# Reading an antibody interface on phosphohistidine phosphatase

Let us begin with a tyrosine. It sat on a loop just ahead of a helix in our target, the 14 kDa phosphohistidine phosphatase, and both chains of a designed antibody Fv reached it. The rest of the site included that helix, a glycine-rich loop and some strand residues.

The target sequence: MADLLHKVTDVEIDPDGKFKYILVRVKVKNGTDHKDIVRGTKSAEYHNHIFEKVNPAMEALGLECSCLGGGKIEHNSKEKKLRVFGESTGYGKADHAVTVEKLKLVFKDYEITWSDDKK

The starting Fv: VH: QVQLVQSGAEVKKPGSSVKVSCKASGGNTNNLVFSWVRQAPGQGLEYLGEVNPKLDKTNYNKKFKGRVTITADKSTSTAYMELSSLRSEDTAVYYCARGRAGDGPYFYYNMYWGQGTMVTVSS VL: DVVMTQSPLSLPVTLGQPASISCRSSQSLVDKYGYNFLNWFQQRPGQSPRRLIYKGSIRASGVPDRFSGSGSGTDFTLKISRVEAEDVGVYYCMQTLQYPLTFGQGTKLEIK

This is the structural model for those sequences.
């Protein structure tokens, strides 16, 4: 049952740049098991484009997902810095503190910050 | 599968108000927008307004001069449309429709439609 | 408000023949990324509308491939390559770029 969620990568973000991201809750159909995942890419012109890629992939695994909110990530891999900020006008602001905690598990020795600022 | 079930037909007198409900069921219900569209007998479709329940954010067609109030209950996936100061010209089928919210203008309006609610305004 | 103008308003078609419906907007419906905020709906007699096309040219799930949308900016076309009896109804375009959302007047398709 929980093995389906284990197959879903917790964080997928571009290696460098300033780009849109969403925080997505993924859960087992007909159950209560879930986890939240981070997805961000500079190829997304709108936040919903990220969800439109994530959602079919999760449904193919028998999982449901919902967007908890969005924002932006600024990723500098040379300086080992991540900044999480902003919001999606349609999905709302993600809980950036949650996003930062997930990024810390993947990006060791990084300076990772968040703010409610739009820029 | 997604379904939108609306409340039943109503007969109202001029000057009164009507409140139509729309309950969504099935499918993934996150990040929704509910819109309301009416159709007078033999006429085309007319947008009344919408609500994004997650953000409690509304938009109204100003043609109705504040007579329309649209609300939603996130916990029951139910939207409501209230039209006040009814006139005979408000006689129409009132549809709710469901789409998905996103950035900027939404791409996905009216993906699913309710069965319609006939509202008849007569003295 | 963005005015949506459809033509023709009445469209008698012989079974098996193509049909074409035009929709023109008073303002461009394309955004800075090139996306068109134009939808097509079908309303069969006595039924609720259903979505046929979104983003100007993308068929909604379950819509037969005989339906296609084209155009950009201010001029859009819905085509039915071979009209079937079940295609009888009224067809509406709708723009979603600006509030209030606005519909065309409708095109009534009939089998002659």
């Amino acid at each position: 049952m929980a093995d389906l969620l284990h197959k879903v990568t917790d964080v997928e973000i571009d290696p460098d740049g300033k780009f849109k991201y969403i925080l997505v809750r993924v859960k087992v159909k007909n159950g209560t098991d879930h986890k939240d995942i981070v997805r961000g890419t500079k190829s997304a012109e709108y936040h919903n484009h990220i969800f439109e890629k994530v959602n079919p992939a999760m449904e193919a695994l028998g999982l449901e997902c919902s967007c908890l909110g969005g924002g932006k990530i600024e990723h500098n891999s040379k300086e080992k810095k991540l900044r999480v900020f902003g919001e999606s006008t349609g999905y709302g602001k993600a809980d950036h503190a949650v996003t930062v905690e997930k990024l810390k598990l993947v990006f060791k020795d990084y300076e990772i910050t968040w703010s409610d600022d739009k820029k | 599968q997604v379904q939108l079930v609306q409340s039943g037909a109503e007969v109202k007198k001029p000057g009164s108000s009507v409140k139509v409900s729309c309950k969504a069921s099935g499918g993934n219900t996150n990040n929704l927008v509910f819109s309301w569209v009416r159709q007078a007998p033999g006429q085309g479709l007319e947008y009344l307004g919408e609500v994004n329940p997650k953000l409690d954010k509304t938009n109204y067609n100003k043609k109705f001069k504040g007579r329309v109030t649209i609300t939603a209950d996130k916990s029951t996936s139910t939207a409501y449309m209230e039209l006040s100061s009814l006139r005979s010209e408000d006689t129409a089928v009132y549809y709710c429709a469901r789409g998905r919210a996103g950035d900027g203008p939404y791409f996905y309006y009216n993906m699913y439609w309710g069965q319609g609610t006939m509202v008849t305004v007569s003295s | 408000d963005v005015v949506m103008t459809q033509s023709p308003l009445s469209l008698p078609v012989t079974l098996g023949q193509p049909a074409s419906i035009s929709c023109r907007s008073s303002q461009s419906l394309v955004d800075k990324y090139g996306y068109n905020f134009l939808n097509w709906f079908q309303q069969r007699p006595g039924q609720s509308p259903r979505r046929l096309i979104y983003k100007g040219s993308i068929r909604a799930s379950g819509v037969p491939d005989r339906f296609s949308g084209s155009g950009s900016g201010t001029d859009f076309t819905l085509k039915i390559s071979r009209v079937e009896a079940e295609d009888v109804g009224v067809y509406y375009c709708m723009q979603t770029l600006q509030y209030p959302l606005t519909f065309g007047q409708g095109t009534k398709l009939e089998i002659k």

Every structure and change in binding here was computed by a prediction model, and none was measured at the bench. HC and LC mark the antibody's heavy and light chains, each numbered sequentially, and residues without either label belong to the target. Each mutant was made from, and compared with, the best design so far, which we will call the reference.

## 1. HC D103S

We start in CDR-H3 with HC D103S, which was expected to reduce affinity sharply. In the reference, HC Asp103 lay against Tyr46 and His47 and made hydrogen bonds to His47, Ser88 and the backbone of His47 and Thr89. It thus tied the start of the helix to the glycine-rich loop.

The mutant could not be placed reliably on the target. Serine, shorter and uncharged, probably could not sustain that network. The aspartate stayed.

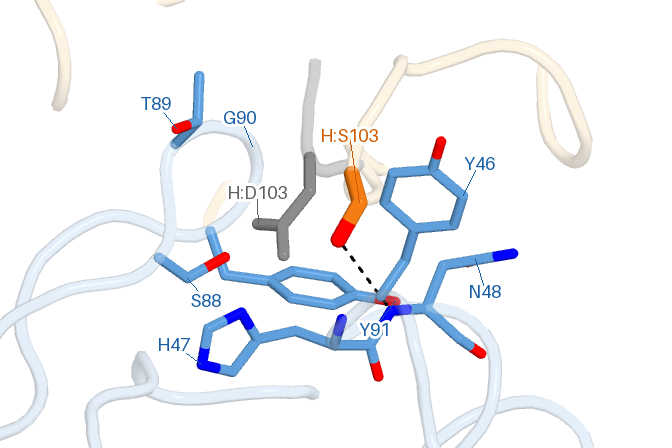
HC D103S is shown near Tyr46, His47, Ser88 and Thr89, with the old side chain gray, the new one orange and target residues blue. Each close-up shows one of several predicted models, with close polar atoms joined by dashes; only those that persist from model to model count as bonds in the text.

## 2. HC D103S and LC Y33N

Pairing HC D103S with LC Y33N was also expected to give a much weaker binder. LC Tyr33, in CDR-L1, had rested against Glu45 and Tyr46, and again no trustworthy bound structure emerged. Since the serine alone had already caused a large predicted loss, we learned little about the asparagine. Neither edit was kept.

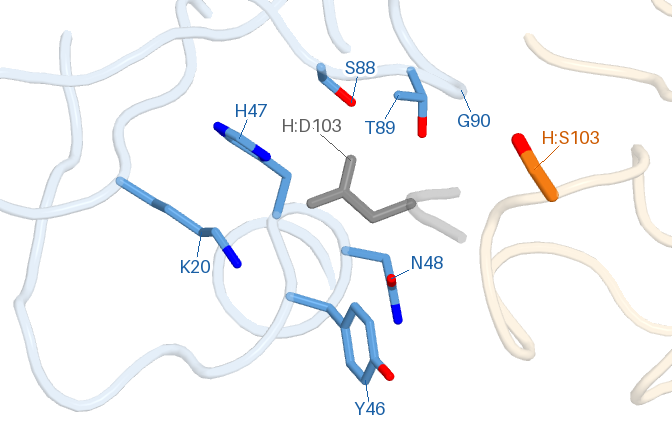
HC D103S is shown near Tyr46, His47, Ser88 and Thr89, with the mutant laid onto the reference pose.

## 3. HC L55K

In CDR-H2, HC L55K was expected to reduce affinity greatly. The leucine had covered Gly90, Tyr91 and Gly92, while the lysine mutant had no dependable binding geometry. Glycines leave their backbone accessible, and a branched hydrophobic side chain can lie closely over it. Lysine plausibly brought the wrong shape and a charge that was costly to bury. The reference stood.

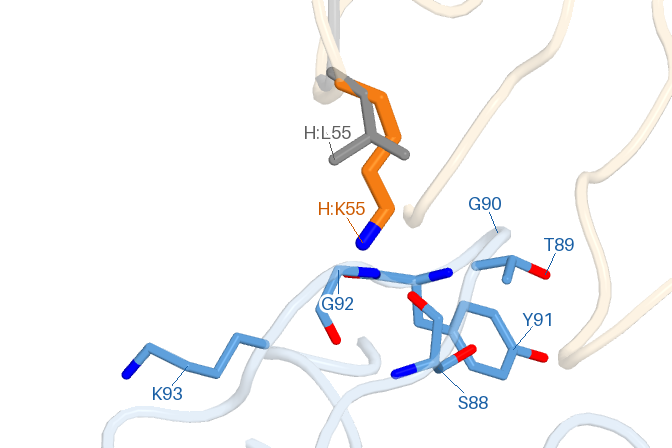
HC L55K is shown beside Gly90, Tyr91 and Gly92, with the mutant laid onto the reference pose.

## 4. HC N31T and LC Y35L

The mutant combining HC N31T and LC Y35L was expected to be a weaker binder. In CDR-H1, threonine touched Tyr91 as asparagine had. In CDR-L1, LC Tyr35 had hydrogen-bonded to Glu45 and leaned on Glu45, Tyr46 and His49, whereas leucine reached only Tyr46. Elsewhere, HC Arg100 met Phe51, and HC Asp103 lost its bond to the Thr89 backbone.

The missing ring and hydroxyl looked the likelier cause, though the edits were not tested separately. Both were dropped.

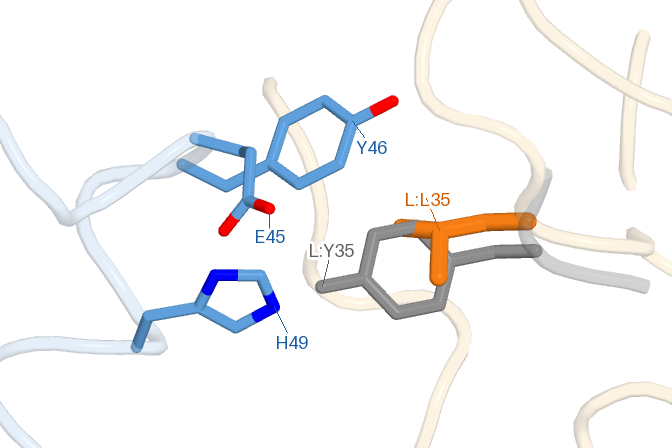
LC Y35L is shown with Glu45, Tyr46 and His49.

## 5. HC N30D and HC G104P

With HC N30D and HC G104P, affinity was expected to stay about the same. In CDR-H1, aspartate sat against Ser66 just as the similarly sized asparagine had. In CDR-H3, the glycine's backbone hydrogen bond to Thr89 gave way to packing by proline, which has no amide hydrogen to donate. The HC Asp103 backbone also gained a bond to Asn48. These exchanges may have balanced out, and the reference was unchanged.

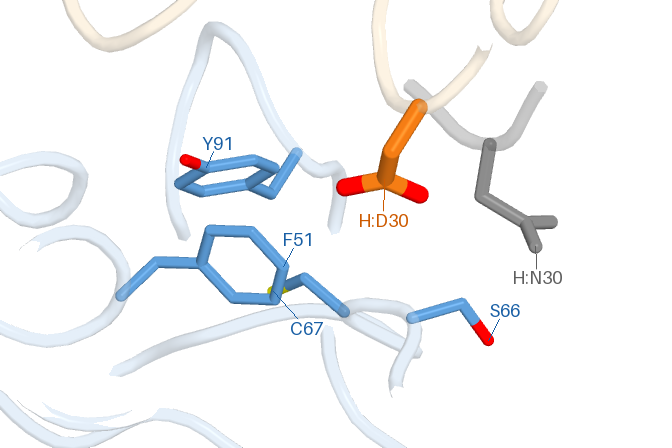
HC N30D is shown with Phe51, Ser66, Cys67 and Tyr91.

## 6. LC D31L

Back in CDR-L1, LC D31L was expected to make a far weaker binder. The aspartate had formed a hydrogen bond with Tyr46, the tyrosine we began with, and the model could not settle on a placement for the mutant. Leucine is similar in size but its side chain cannot hydrogen-bond, which suggested that Tyr46 needed a polar partner here. The edit was discarded.

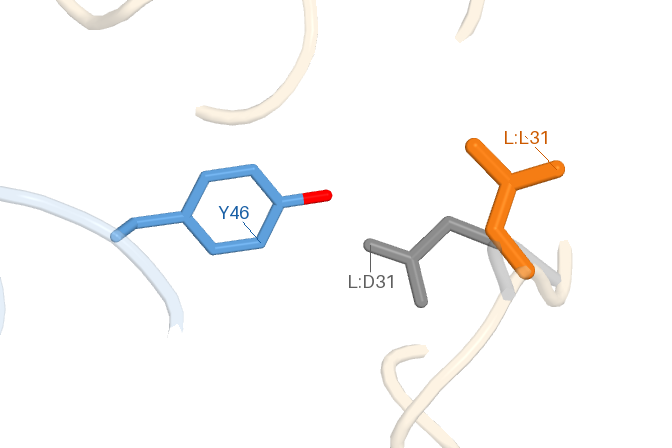
LC D31L is shown beside Tyr46, with the mutant laid onto the reference pose.

## 7. HC Y108R and LC Y33H

Together, HC Y108R and LC Y33H were expected to reduce affinity. HC Tyr108, in CDR-H3, had touched and hydrogen-bonded to Glu52. You might imagine arginine pairing with that glutamate, but it found no lasting target contact. LC His33 stayed against Glu45 and added a hydrogen bond to it, while giving up Tyr46.

Among other shifts, HC Phe107 also left Tyr46, and HC Gly102 lost its backbone bond to Gly90. Thinner aromatic packing may have mattered, but neither edit could be singled out, and neither was retained.

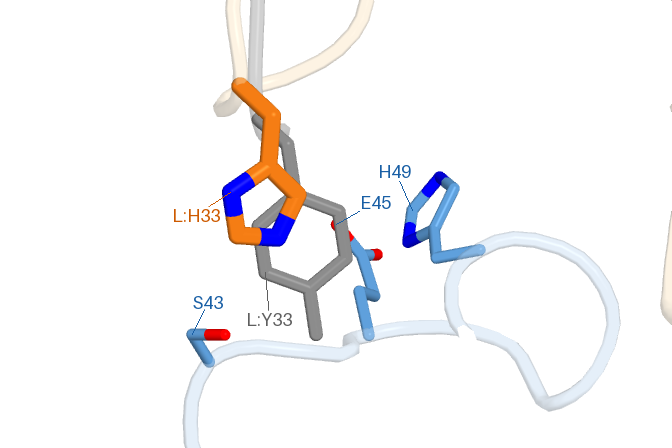
LC Y33H is shown with Ser43, Glu45 and His49, with the reference binder laid onto the new pose.

## 8. HC A101K and HC G104K

The CDR-H3 edits HC A101K and HC G104K were expected to reduce affinity severely. Alanine had sat against Gly90, but HC Lys101 only grazed Gly90 and Tyr91. HC Lys104 leaned on Tyr46, without the glycine's backbone bond to Thr89.

The antibody shifted on the target. New contacts included a salt bridge from LC Lys32 to Glu45, while losses included the backbone bond between HC Gly102 and Gly90. Perhaps this closely fitted loop could not house both long, charged side chains. The reference held.

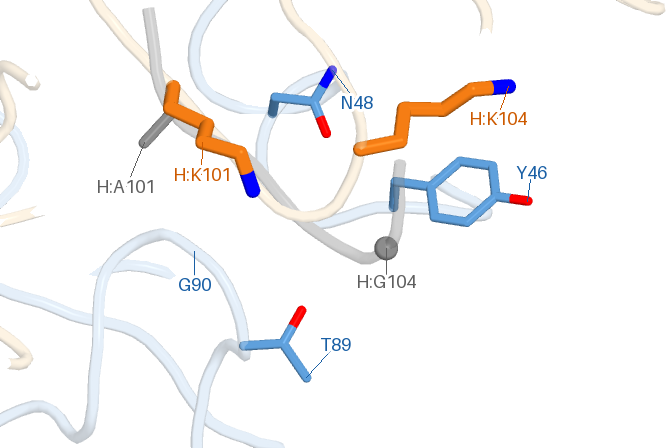
HC A101K and HC G104K are shown with Tyr46, Asn48, Thr89 and Gly90.

## 9. HC A101G

What about a smaller residue? HC A101G was expected to be a weaker binder. Without the methyl group, contact with Gly90 became marginal. HC Asn52 and HC Lys54 lost their bonds to the backbone of Gly90 and Cys67, respectively, although HC Asn31 bonded to Gly90 and HC Tyr106 reached Tyr46 and Asn48. Glycine probably both removed packing and loosened the loop, and it was not kept.

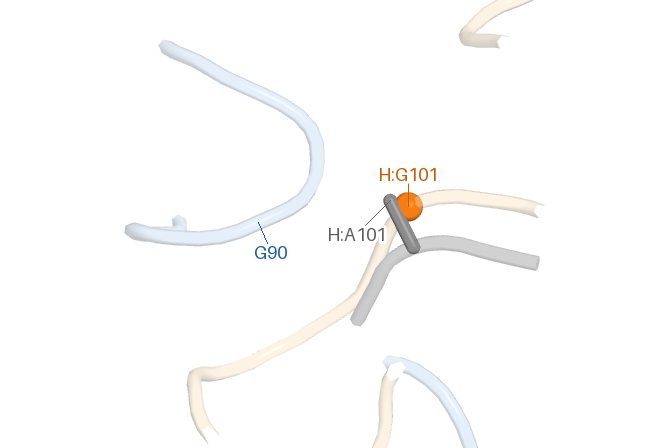
HC A101G is shown beside Gly90.

## 10. HC T29V and HC A101P

The pair HC T29V and HC A101P was expected to enhance affinity. Proline kept alanine's contact with Gly90 and extended it to Tyr91. HC Phe107 gained contact with His49, while HC Lys54 lost its bond to the Cys67 backbone. At HC position 29, in CDR-H1, neither threonine nor valine steadily touched the target.

A compact ring that added packing and stiffened CDR-H3 was an appealing explanation, but valine could have helped indirectly. Both edits went into the new reference.

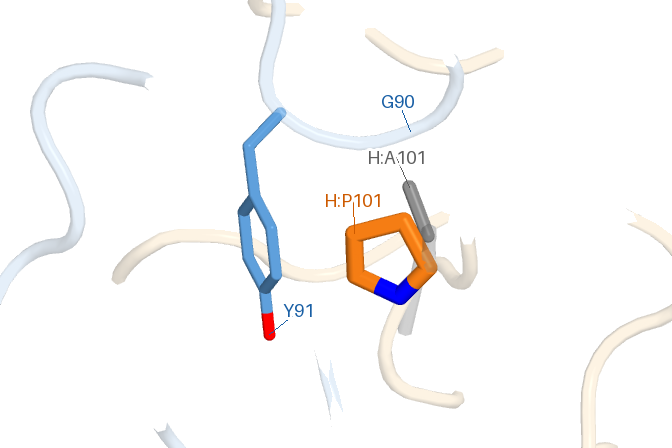
HC A101P is shown with Gly90 and Tyr91.

## 11. HC N30F

On that background, HC N30F was expected to give a stronger binder. Asparagine had touched only Ser66, whereas phenylalanine lay along Ser66, Cys67 and Leu68. HC Asn28 lost its hydrogen bond to the Cys65 backbone, so covering this partly hydrophobic strand with a broad ring apparently outweighed that loss. This mutant became the reference.

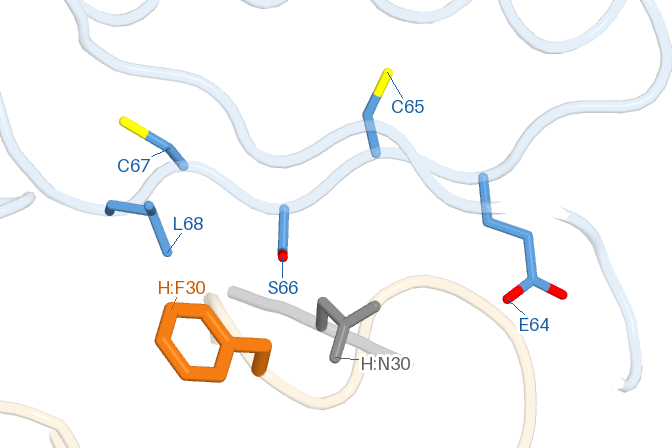
HC N30F is shown with the target segment from Glu64 to Leu68.

## 12. HC L55T

Returning to CDR-H2, HC L55T was expected to reduce affinity steeply. Where leucine had covered Gly90, Tyr91 and Gly92, threonine merely brushed Thr89, Gly90 and Gly92. The effect spread, as HC Phe30 came away from Cys67 and Leu68, and HC Lys54 stopped packing against Leu68.

Taken with the lysine mutant, this suggested that leucine's hydrophobic bulk helped seat the heavy chain. Leucine remained.

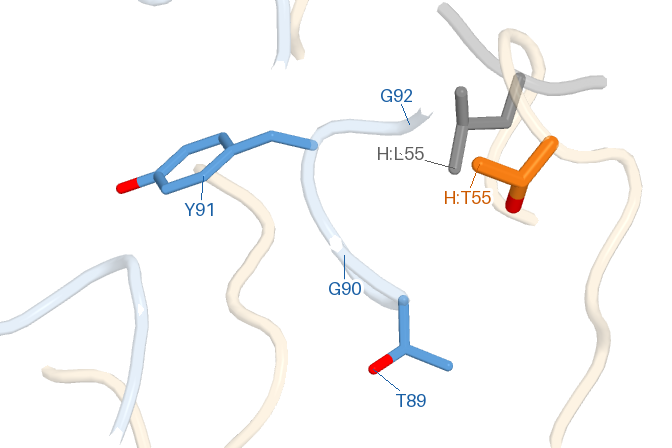
HC L55T is shown with Thr89, Gly90, Tyr91 and Gly92.

## 13. HC Y108Q

The HC Y108Q mutant was expected to be a much weaker binder. In this reference, the tyrosine only skimmed Asn48 and Glu52, and glutamine made no persistent contact, so direct contacts did not explain the size of the change.

Farther off, HC Phe30 lost Cys67, HC Asn31 lost Tyr91 and HC Asn52 lost its bond to Gly90, while CDR-H3 formed new contacts. The ring may have supported the shape of CDR-H3, which would also fit the earlier arginine mutant. The tyrosine was kept.

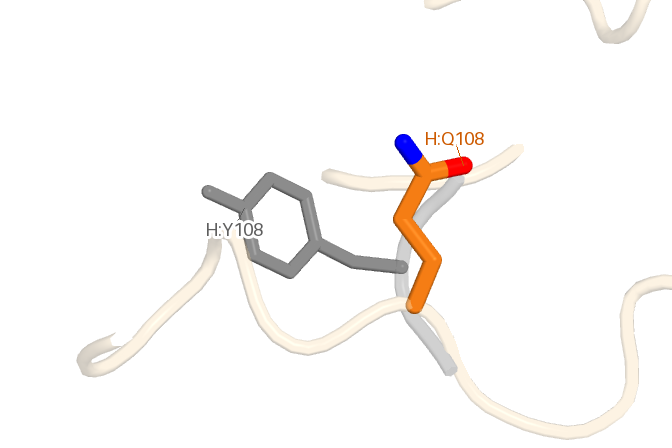
HC Y108Q is shown with the reference binder laid onto the new pose and no target residue near enough to draw.

## 14. HC F30H

Exchanging one ring for another, HC F30H was expected to reduce affinity. Histidine stayed against Ser66 and formed a hydrogen bond to Glu64, but it lost Cys67 and Leu68. Its smaller, more polar ring seemed less suited to this strand, and phenylalanine was retained.

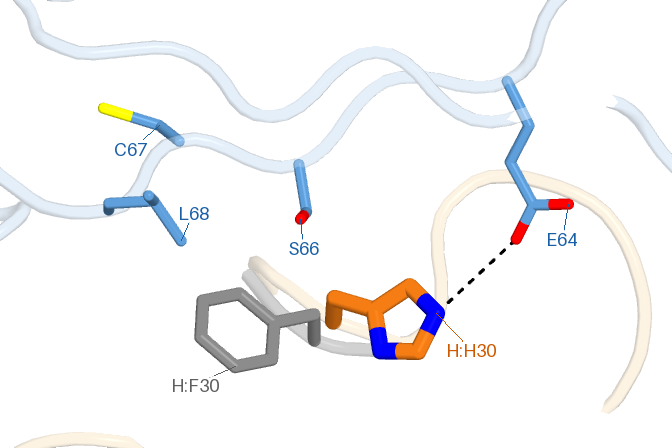
HC F30H is shown with Glu64, Ser66, Cys67 and Leu68.

## The resulting design and its lessons

The best design overall was mutant 11, which carried HC T29V, HC N30F and HC A101P. It was expected to be a much stronger binder than the starting Fv.

Its sequence: VH: QVQLVQSGAEVKKPGSSVKVSCKASGGNVFNLVFSWVRQAPGQGLEYLGEVNPKLDKTNYNKKFKGRVTITADKSTSTAYMELSSLRSEDTAVYYCARGRPGDGPYFYYNMYWGQGTMVTVSS VL: DVVMTQSPLSLPVTLGQPASISCRSSQSLVDKYGYNFLNWFQQRPGQSPRRLIYKGSIRASGVPDRFSGSGSGTDFTLKISRVEAEDVGVYYCMQTLQYPLTFGQGTKLEIK

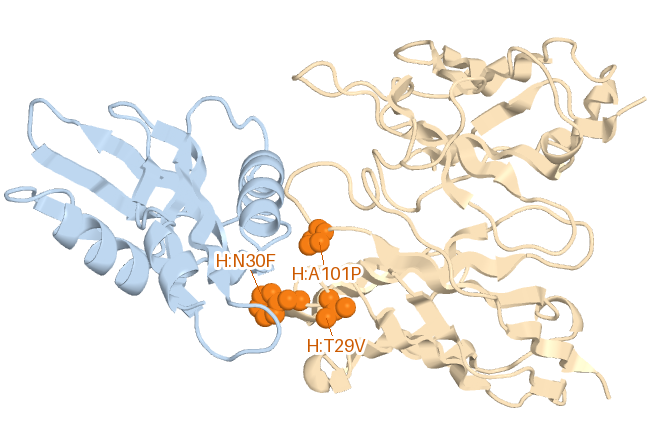
The whole final complex is shown with the target pale blue, the binder pale orange and the side chains that differ from the start as orange spheres.

So what did this target want? Around Tyr46, the predictions favored well-placed polar partners, with HC Asp103 linking His47 to Ser88 and Thr89, and LC Asp31 bonding to the tyrosine itself. They also favored keeping LC Tyr33 and LC Tyr35 against Glu45 and Tyr46, though that evidence came only from paired edits.

Over the glycine-rich loop, they favored leucine at HC 55 and a compact nonpolar residue at HC 101, with proline doing best when accompanied by HC Val29. Along the strand from Ser66 to Leu68, they preferred a hydrophobic ring at HC 30. They also preferred tyrosine at HC 108, despite its faint contact.

The predictions argued against serine or leucine in place of the respective aspartates at HC 103 and LC 31, against glycine at HC 101, and against lysines at HC 101 and 104 together. At HC 30 and 55, they favored avoiding polar side chains, even one that offered a new hydrogen bond.